# Fitting an antibody to a helical patch on an HPt domain

A surface that mixes oily and charged side chains asks a binder to cover the first without leaving the second stranded away from water. The target here, an HPt domain-containing protein from Schleiferiaceae, presents such a surface: helices bearing leucine, methionine, phenylalanine and acidic residues, beside a short glycine-rich loop. All statements about binding were inferred from predicted structures, and neither structures nor outcomes were measured.

Target sequence: MGNLFSLRQLEELSGGMSEFVDSMIETFLEHTPTQLNDLVKAFKEGRWVDMGNLAHKIKPSIDLFEIPGIQQTIRDVEKIGKSGAPTPDLESKVMEVQNVLNEVFKQLRNR

Starting antibody Fv: VH: QVQLQQSGAELVRPGTSVKISCKASGYTFTIPWYGWVKQRPGHGLEWIGDIITVFDKINYNEKFKGKATLTADTSSSTAYMQLSSLTSEDSAVYFCATLYDFGQYWGQGTTLTVSS VL: DIQMTQSSSSFSVSLGDRTTITCKASEDVSNRLAWFQQKPGNAPRLLISGASTLRTGVPSRFSGSGSGKDYTLSITSLQTEDVATYYCQQYNKYPHTFGGGTKLEIK

The predicted pose of the binder on its target:
Amino acid sequence: MGNLFSLRQLEELSGGMSEFVDSMIETFLEHTPTQLNDLVKAFKEGRWVDMGNLAHKIKPSIDLFEIPGIQQTIRDVEKIGKSGAPTPDLESKVMEVQNVLNEVFKQLRNR
Amino acid sequence: QVQLQQSGAELVRPGTSVKISCKASGYTFTIPWYGWVKQRPGHGLEWIGDIITVFDKINYNEKFKGKATLTADTSSSTAYMQLSSLTSEDSAVYFCATLYDFGQYWGQGTTLTVSS
Amino acid sequence: DIQMTQSSSSFSVSLGDRTTITCKASEDVSNRLAWFQQKPGNAPRLLISGASTLRTGVPSRFSGSGSGKDYTLSITSLQTEDVATYYCQQYNKYPHTFGGGTKLEIK
Repeated sequence: MGNLFSLRQLEELSGGMSEFVDSMIETFLEHTPTQLNDLVKAFKEGRWVDMGNLAHKIKPSIDLFEIPGIQQTIRDVEKIGKSGAPTPDLESKVMEVQNVLNEVFKQLRNR
Repeated sequence: QVQLQQSGAELVRPGTSVKISCKASGYTFTIPWYGWVKQRPGHGLEWIGDIITVFDKINYNEKFKGKATLTADTSSSTAYMQLSSLTSEDSAVYFCATLYDFGQYWGQGTTLTVSS
Repeated sequence: DIQMTQSSSSFSVSLGDRTTITCKASEDVSNRLAWFQQKPGNAPRLLISGASTLRTGVPSRFSGSGSGKDYTLSITSLQTEDVATYYCQQYNKYPHTFGGGTKLEIK
């Protein structure tokens, strides 16, 4: 199974400094799983605006690690959530974000 | 190449506040991290805190909690540090830096003079 | 807080000599240790990260070593442009702390 993330942007920003890349990964693994869990909880509880705000907070991490397949999905979750009006496909989008990010966390922990 | 441009020198009175800016340029992606360092003659370098914009996380040196407030505007690639309740001990050169704990790219420094 | 101690605040060296600057942490920092050079009127310049990794554009006469609590910066064949103050910094734990600095002067 290939990696669902890229370290390219971090390596460019770091000037090749592996400690920077490792520190960003450690921070991501410490912080983002809690944000994701809160997002899923907000979805399950019908707290649409809270869900959208959490998607907004996670979005920069998804872009930084260039996580394929969910860059647009997280933006859709943000927009739908902030509108306060869930769409029929919202659940599938939230589950896709959750599934992809959980696999990314697993891959980064085992790198 | 990333460049950091800080706002100019400030001469202010005790008890006031100042806001120092740090604008990043020369890159294709959002800068995820800004650190701030204080330097006084005879006191070396002190880490004030950092803001990790990617994770919306701010870490302060306990010594500077209540003194410094860190913010960032990702749309303008600008980090800010507000220093409040200024005293003569706050007179220093303040640097912003980017890249985690190391500061691979540094601003030119902002000299703050607090004078009664 | 992790205290970082540089044993000498200043010393004089001759051009061309080998020089070492030491830095001791109050606890193990697991090689999360950086060395900075600073000249008057300028921002600090990162020389070495990870205790021993020389940064791009830094002359090869600079090197770092050490582990645990004890770290050194070495400069071989000292040049006039190496006159500066050198700081270590640990980044293993918040708050990240600097040593007091070591100023190199020419004899």

Binder residues carry H: (heavy chain) or L: (light chain), numbered sequentially along each chain. Unprefixed residues belong to the target. Each mutant was built on the running best and compared with it.

## 1. H:Leu99Val

The H:Leu99Val variant was predicted to lose affinity. In CDR-H3, the leucine had rested against the target's Leu13 and Phe20. Valine is shorter and may have covered them less well in this background, but the mutant gave no reliable pose to confirm that. The starting design remained the running best.

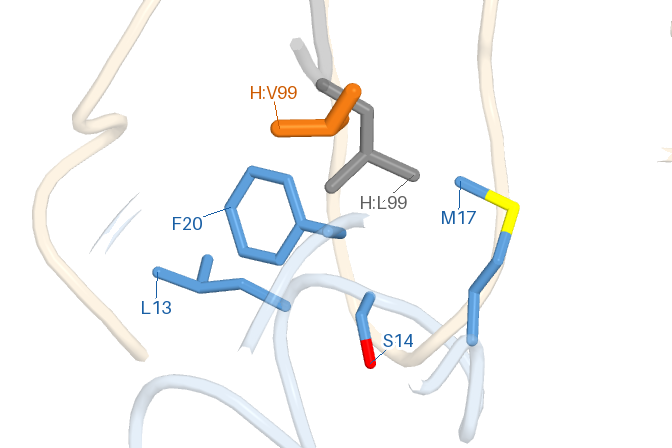
H:Leu99Val, laid onto the earlier pose near Leu13, Ser14, Met17 and Phe20, with the old side chain gray, the new one orange and target residues blue. Throughout, dashed lines are the polar contacts of just the one model drawn; the description keeps to bonds found in a majority of the models.

## 2. H:Ile52Phe, H:Leu99Val and H:Asp101Lys

When the binder took on H:Ile52Phe, H:Leu99Val and H:Asp101Lys, predicted binding improved. In CDR-H2, isoleucine had only grazed Thr27, whereas phenylalanine lay against Met24 and Thr27. H:Val99 met Ser14 and Phe20. Where aspartate had made no lasting contact, H:Lys101 formed a salt bridge with Glu12 and a backbone-to-backbone hydrogen bond with Leu13.

Nearby, H:Phe55 reached Leu64 and H:Asp56 engaged His31 and the target's Lys57, while contacts with Gln9 and Ser61 were lost. Valine alone had fared worse, so its partners probably supplied the gain or changed what fitted there. All three mutations were carried forward.

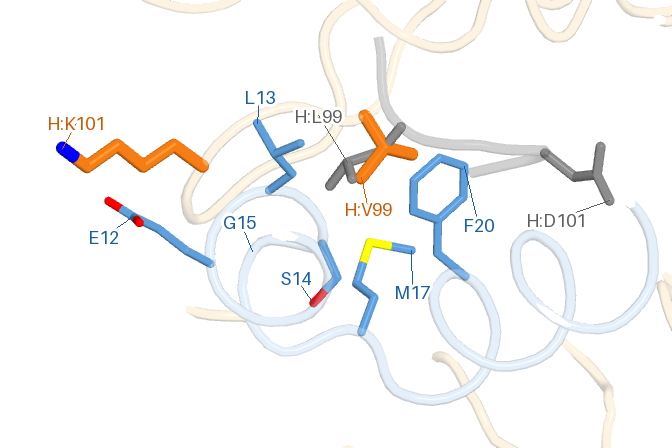
H:Leu99Val and H:Asp101Lys with Glu12, Leu13, Ser14, Gly15, Met17 and Phe20.

## 3. H:Phe52Leu

The complex bearing H:Phe52Leu was predicted to be far looser, and no pose could be assigned with confidence. Leucine is also hydrophobic, which suggests that the broad, flat ring mattered for covering Met24 and Thr27. Phenylalanine stayed.

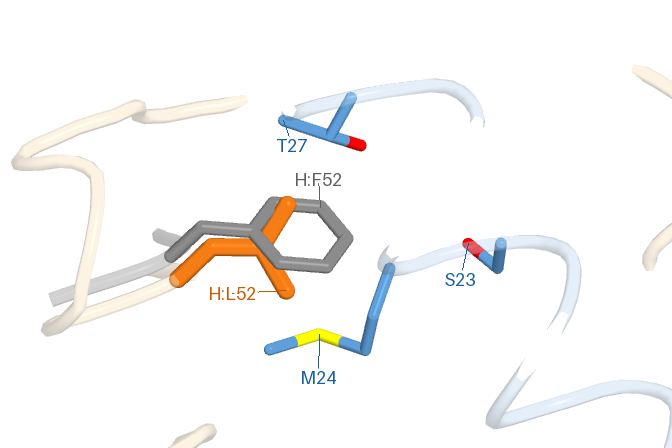
H:Phe52Leu beside Ser23, Met24 and Thr27.

## 4. H:Val99Leu and L:Val29Ile

For H:Val99Leu with L:Val29Ile, the computed effect on binding was unfavorable. Leucine kept Phe20 and exchanged Ser14 for Met17, while H:Lys101 lost its bonds to Glu12 and Leu13. The light-chain position, in CDR-L1, had no lasting target contact either way. The longer leucine may now have displaced CDR-H3, though it was not tested alone. Neither mutation was kept.

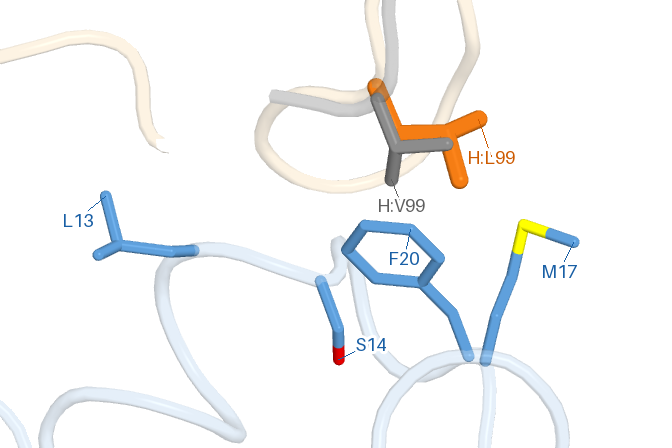
H:Val99Leu among Leu13, Ser14, Met17 and Phe20.

## 5. H:Lys101Asn

The H:Lys101Asn variant was expected to lose much of its affinity, and its placement was uncertain. Lysine had bonded to Glu12 and Leu13. Asparagine retains the backbone groups but lacks the length and positive charge, either of which may have helped seat the loop. Lysine was retained.

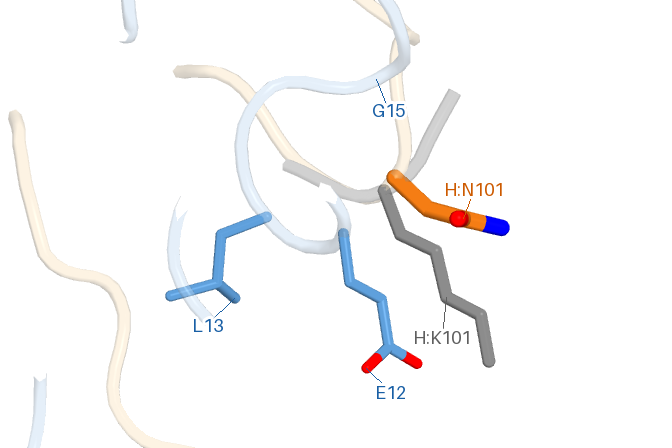
H:Lys101Asn, laid onto the earlier pose near Glu12, Leu13 and Gly15.

## 6. L:Arg32Lys

Giving the binder L:Arg32Lys left predicted binding about the same. Arginine in CDR-L1 had formed a salt bridge with Glu26, while lysine held no lasting contact. That pair apparently contributed little, as is common when water competes for the charges. The running best kept arginine.

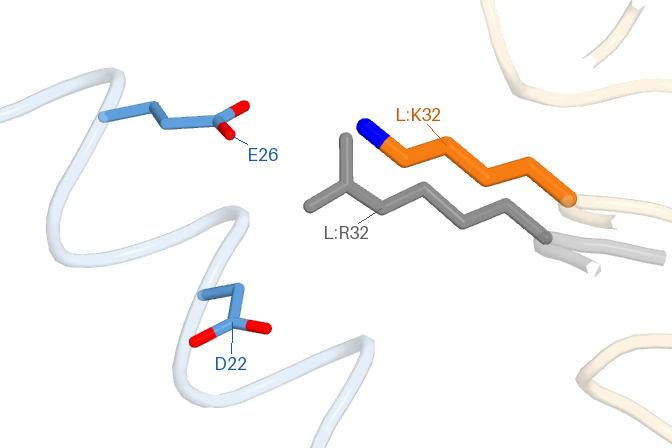
L:Arg32Lys near Asp22 and Glu26.

## 7. H:Phe29Val, H:Asp56Ser and H:Lys57Tyr

With H:Phe29Val, H:Asp56Ser and H:Lys57Tyr, the complex was modelled as far looser and had no dependable pose. H:Phe29 in CDR-H1 had covered Leu13. In CDR-H2, H:Asp56 had hydrogen-bonded to His31 through its backbone and paired with the target's Lys57, while H:Lys57 had lain along Thr27 and His31. A ring and a salt bridge were removed together as tyrosine was added, so no single cause could be identified. The set was discarded.

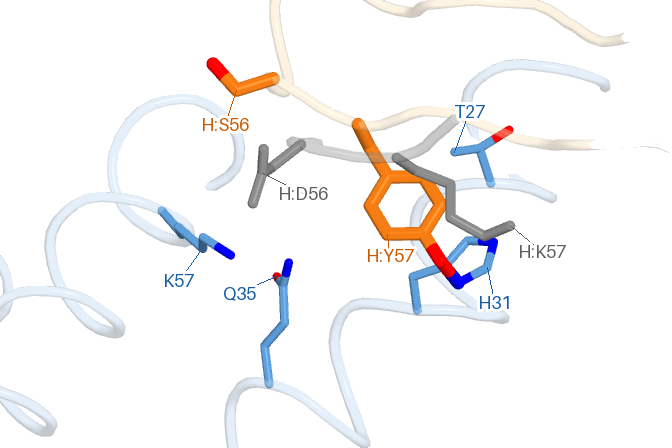
H:Lys57Tyr and H:Asp56Ser with the target's Thr27, His31, Gln35 and Lys57.

## 8. H:Phe102Arg

H:Phe102Arg had an unfavorable predicted effect on binding. Both side chains only brushed Gly15, but neighboring H:Lys101 lost its salt bridge to Glu12. Replacing a ring with a second positive charge may have unsettled CDR-H3. The mutation was dropped.

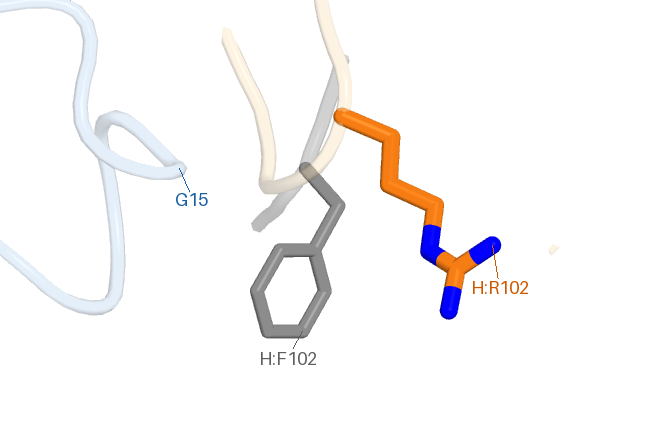
H:Phe102Arg near Gly15.

## 9. H:Phe102Tyr and L:Tyr91Lys

The variant with H:Phe102Tyr and L:Tyr91Lys was predicted to gain a great deal of affinity. H:Tyr102 still only brushed Gly15. In CDR-L3, tyrosine had pressed against Glu19, which lysine scarcely reached. However, L:Arg32 gained a salt bridge with Asp22, and a backbone hydrogen bond from L:Gly50 to Glu19 replaced the bond from L:Ser49.

Extra positive charge plausibly suited this acidic stretch, but the direct contacts did not explain so large a gain, and neither mutation was isolated. Both joined the running best.

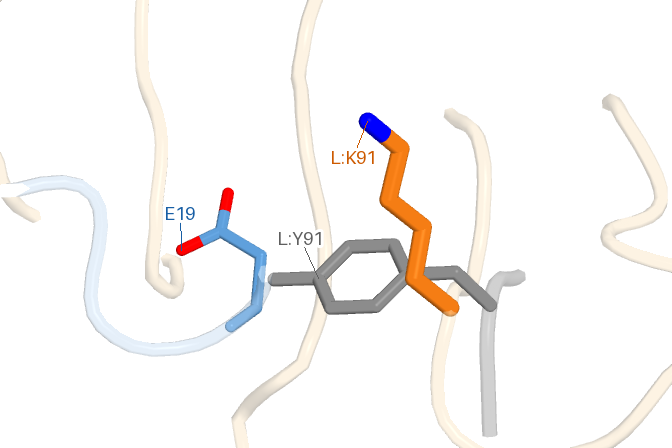
L:Tyr91Lys near Glu19.

## 10. H:Phe29Val and H:Lys57Ser

Adding H:Phe29Val and H:Lys57Ser brought a large loss of predicted binding. Valine no longer reached Leu13, serine kept His31 but lost Thr27, and H:Phe55 lost its backbone hydrogen bond to His31. Shortening both side chains probably left too little surface in contact. Both were rejected.

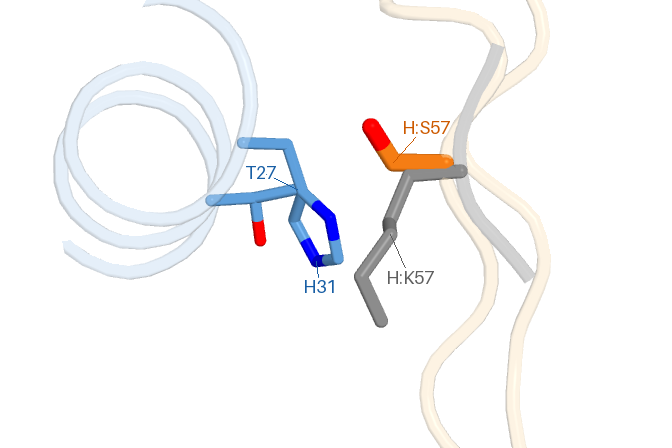
H:Lys57Ser beside Thr27 and His31.

## 11. H:Lys101His and L:His96Gln

The complex carrying H:Lys101His and L:His96Gln was computed to be far looser, and the binder adopted a different pose. Histidine hydrogen-bonded to Gln9 and Glu66 in place of lysine's partners, Glu12 and Leu13. The CDR-L3 position had no lasting target contact before or after. As with asparagine, a shorter, largely neutral residue seemed a poor substitute for lysine, although the second mutation may have contributed. Neither was kept.

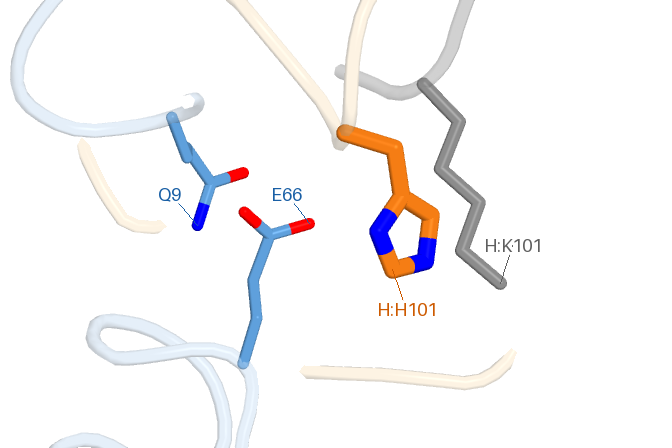
H:Lys101His near Gln9 and Glu66, with the old binder laid onto the new pose.

## 12. H:Phe55Met and H:Lys101His

For H:Phe55Met with H:Lys101His, the predicted effect was strongly unfavorable, with no trustworthy pose. H:Phe55 had nestled among Met24, Thr27, Phe28, Ser61, Leu64 and Phe65. Flexible methionine might fill that hydrophobic hollow less well, but the simultaneous loss of H:Lys101 could have sufficed. The running best was unchanged.

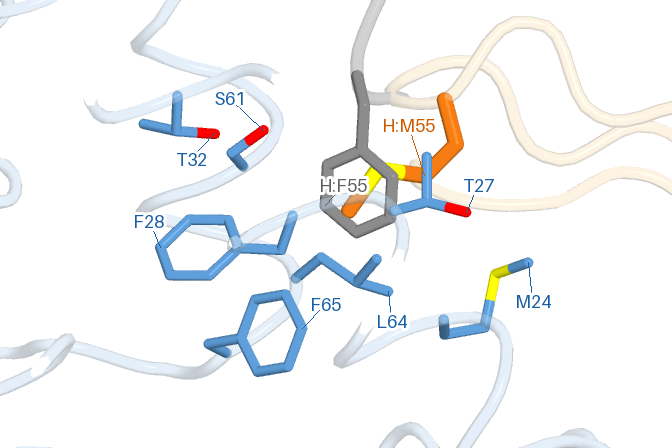
H:Phe55Met among Met24, Thr27, Phe28, Thr32, Ser61, Leu64 and Phe65.

## 13. H:Gln104Glu

The H:Gln104Glu variant was predicted to gain affinity. This CDR-H3 position made only glancing contact with Met17 before and after, so the contacts did not explain the improvement. Glutamate was carried forward.

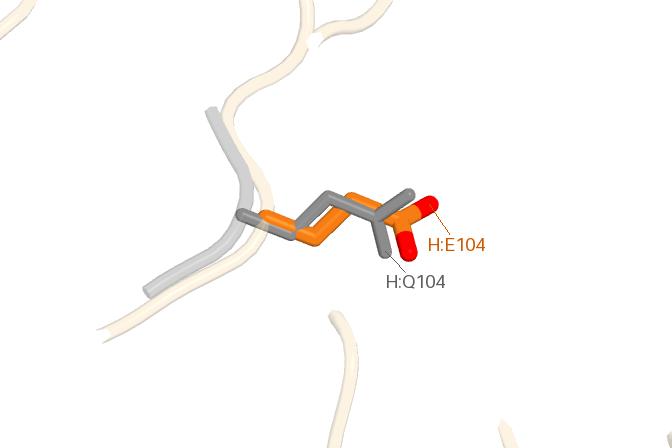
H:Gln104Glu, with no target residue close enough to be drawn.

## 14. H:Val99Phe and H:Gly103Phe

When the binder took on H:Val99Phe and H:Gly103Phe, predicted binding fell sharply. H:Phe99 kept Met17 and Phe20 but lost Ser14, and H:Phe103 lost glycine's faint contact with Met17. H:Tyr102 settled against Gly15, while H:Lys101 left Glu12. Two added rings may have crowded CDR-H3. The pair was discarded.

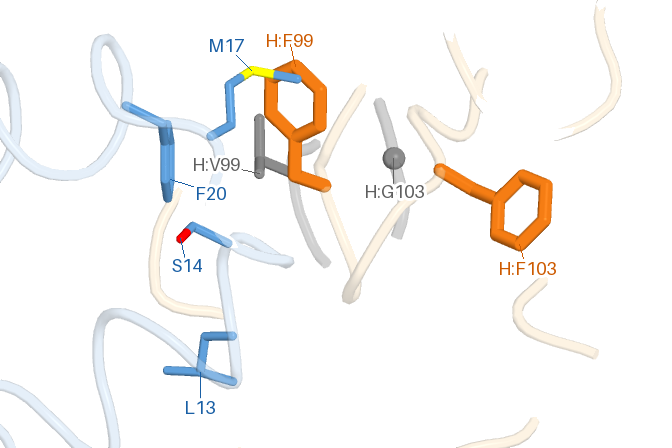
H:Val99Phe and H:Gly103Phe with Leu13, Ser14, Met17 and Phe20.

## 15. H:Gly103Thr

The complex bearing H:Gly103Thr was predicted to be tighter. Threonine, like glycine, hardly touched Met17. Yet H:Lys101 gained backbone-to-backbone hydrogen bonds with Gly16 and Met17, and H:Tyr102 came against Gly16. Threonine restricts backbone motion and may have favored a shape matching the target's loop. The Glu12 salt bridge disappeared, so it was evidently dispensable in this arrangement. Threonine joined the running best.

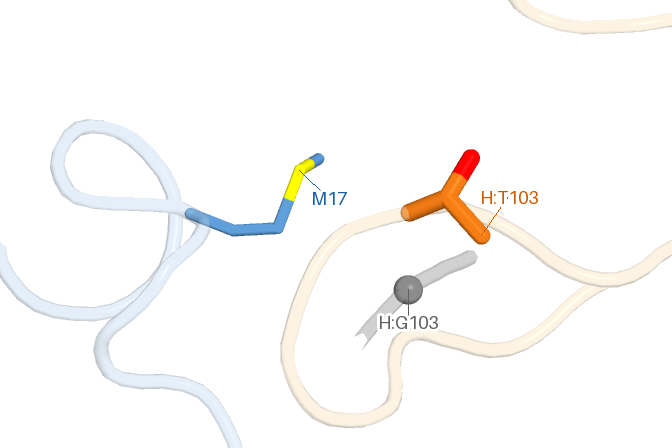
H:Gly103Thr near Met17.

## 16. H:Phe29Gln and H:Asp56Glu

H:Phe29Gln with H:Asp56Glu had a strongly unfavorable computed effect on binding, and the pose changed. Glutamine lay against Asp63, whereas phenylalanine had covered Leu13. Glutamate preserved aspartate's charge but not its contacts with His31 and the target's Lys57. Either lost hydrophobicity or added length could have been responsible. Neither mutation was kept.

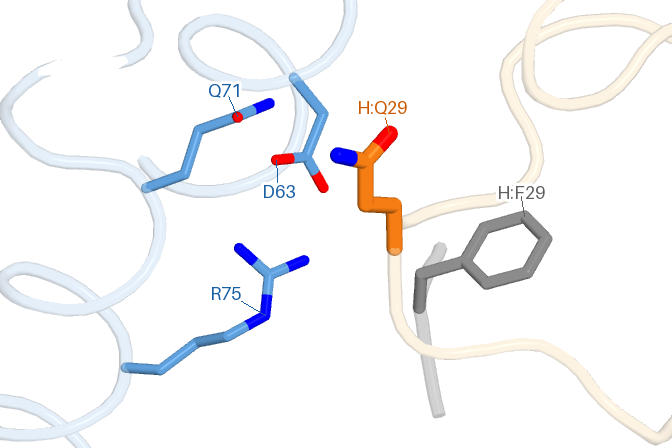
H:Phe29Gln near Asp63, Gln71 and Arg75, with the old binder laid onto the new pose.

## 17. H:Pro32Leu and H:Phe52Tyr

The variant with H:Pro32Leu and H:Phe52Tyr was expected to keep about the same affinity. In CDR-H1, leucine added Leu13 and Phe20 to proline's contact with Met24, and tyrosine preserved the ring against Met24 and Thr27. Broader contact brought no net gain, perhaps because losing proline's rigidity or adding a hydroxyl offset it. The running best stood.

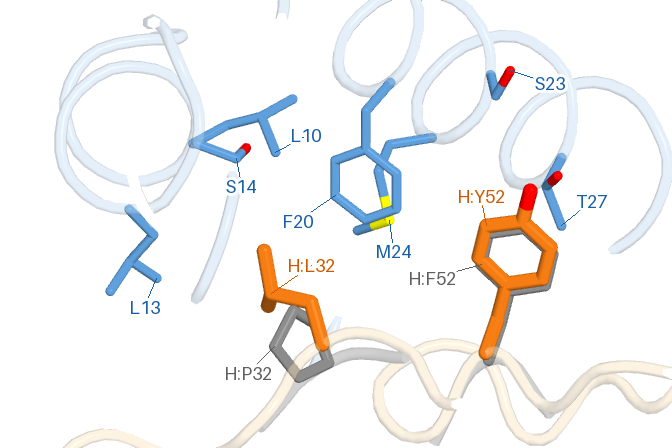
H:Pro32Leu and H:Phe52Tyr with Leu10, Leu13, Ser14, Phe20, Ser23, Met24 and Thr27.

## What the predictions favor

The best design overall was mutant 15, carrying H:Ile52Phe, H:Leu99Val, H:Asp101Lys, H:Phe102Tyr, H:Gly103Thr, H:Gln104Glu and L:Tyr91Lys. It was predicted to bind far better than the start, with a confidently modelled interface.

Final sequence: VH: QVQLQQSGAELVRPGTSVKISCKASGYTFTIPWYGWVKQRPGHGLEWIGDIFTVFDKINYNEKFKGKATLTADTSSSTAYMQLSSLTSEDSAVYFCATVYKYTEYWGQGTTLTVSS VL: DIQMTQSSSSFSVSLGDRTTITCKASEDVSNRLAWFQQKPGNAPRLLISGASTLRTGVPSRFSGSGSGKDYTLSITSLQTEDVATYYCQQKNKYPHTFGGGTKLEIK

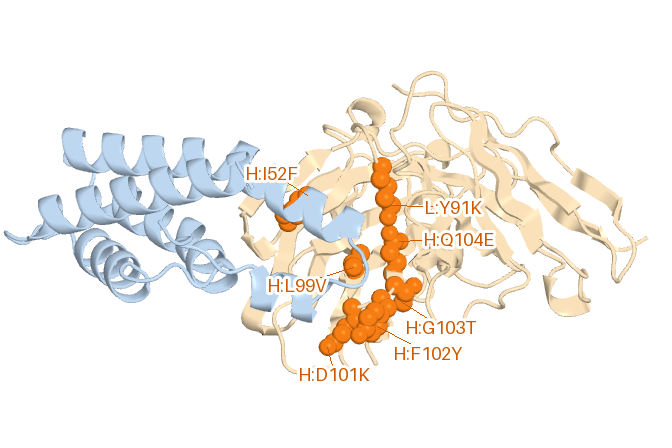
The whole final complex, with the target pale blue, the binder pale orange and side chains that differ from the start as orange spheres.

The predictions favor aromatic cover for the hydrophobic helices: a ring at H:52 over Met24 and Thr27, H:Phe55 in the hollow by Phe28, Leu64 and Phe65, and H:Phe29 against Leu13. Beside these, they favor keeping H:Asp56 opposite the target's Lys57 and the long H:Lys57 along Thr27 and His31. Apart from H:52, these positions were changed only in combinations.

In CDR-H3, they favor compact H:Val99 against Met17 and Phe20 once the surrounding mutations are present, followed by H:Lys101, an aromatic H:102, H:Thr103 and H:Glu104. In that loop, backbone bonds to Leu13, Gly16 and Met17 seem to matter more than the Glu12 salt bridge. Positive light-chain residues appear to suit the acidic stretch from Glu19 to Glu26, though the Glu26 bridge counted for little.

The predictions disfavor stripping away the aromatic rings at the hydrophobic patch, shortening and neutralizing H:Lys101, placing arginine next to it, or crowding CDR-H3 with bulk.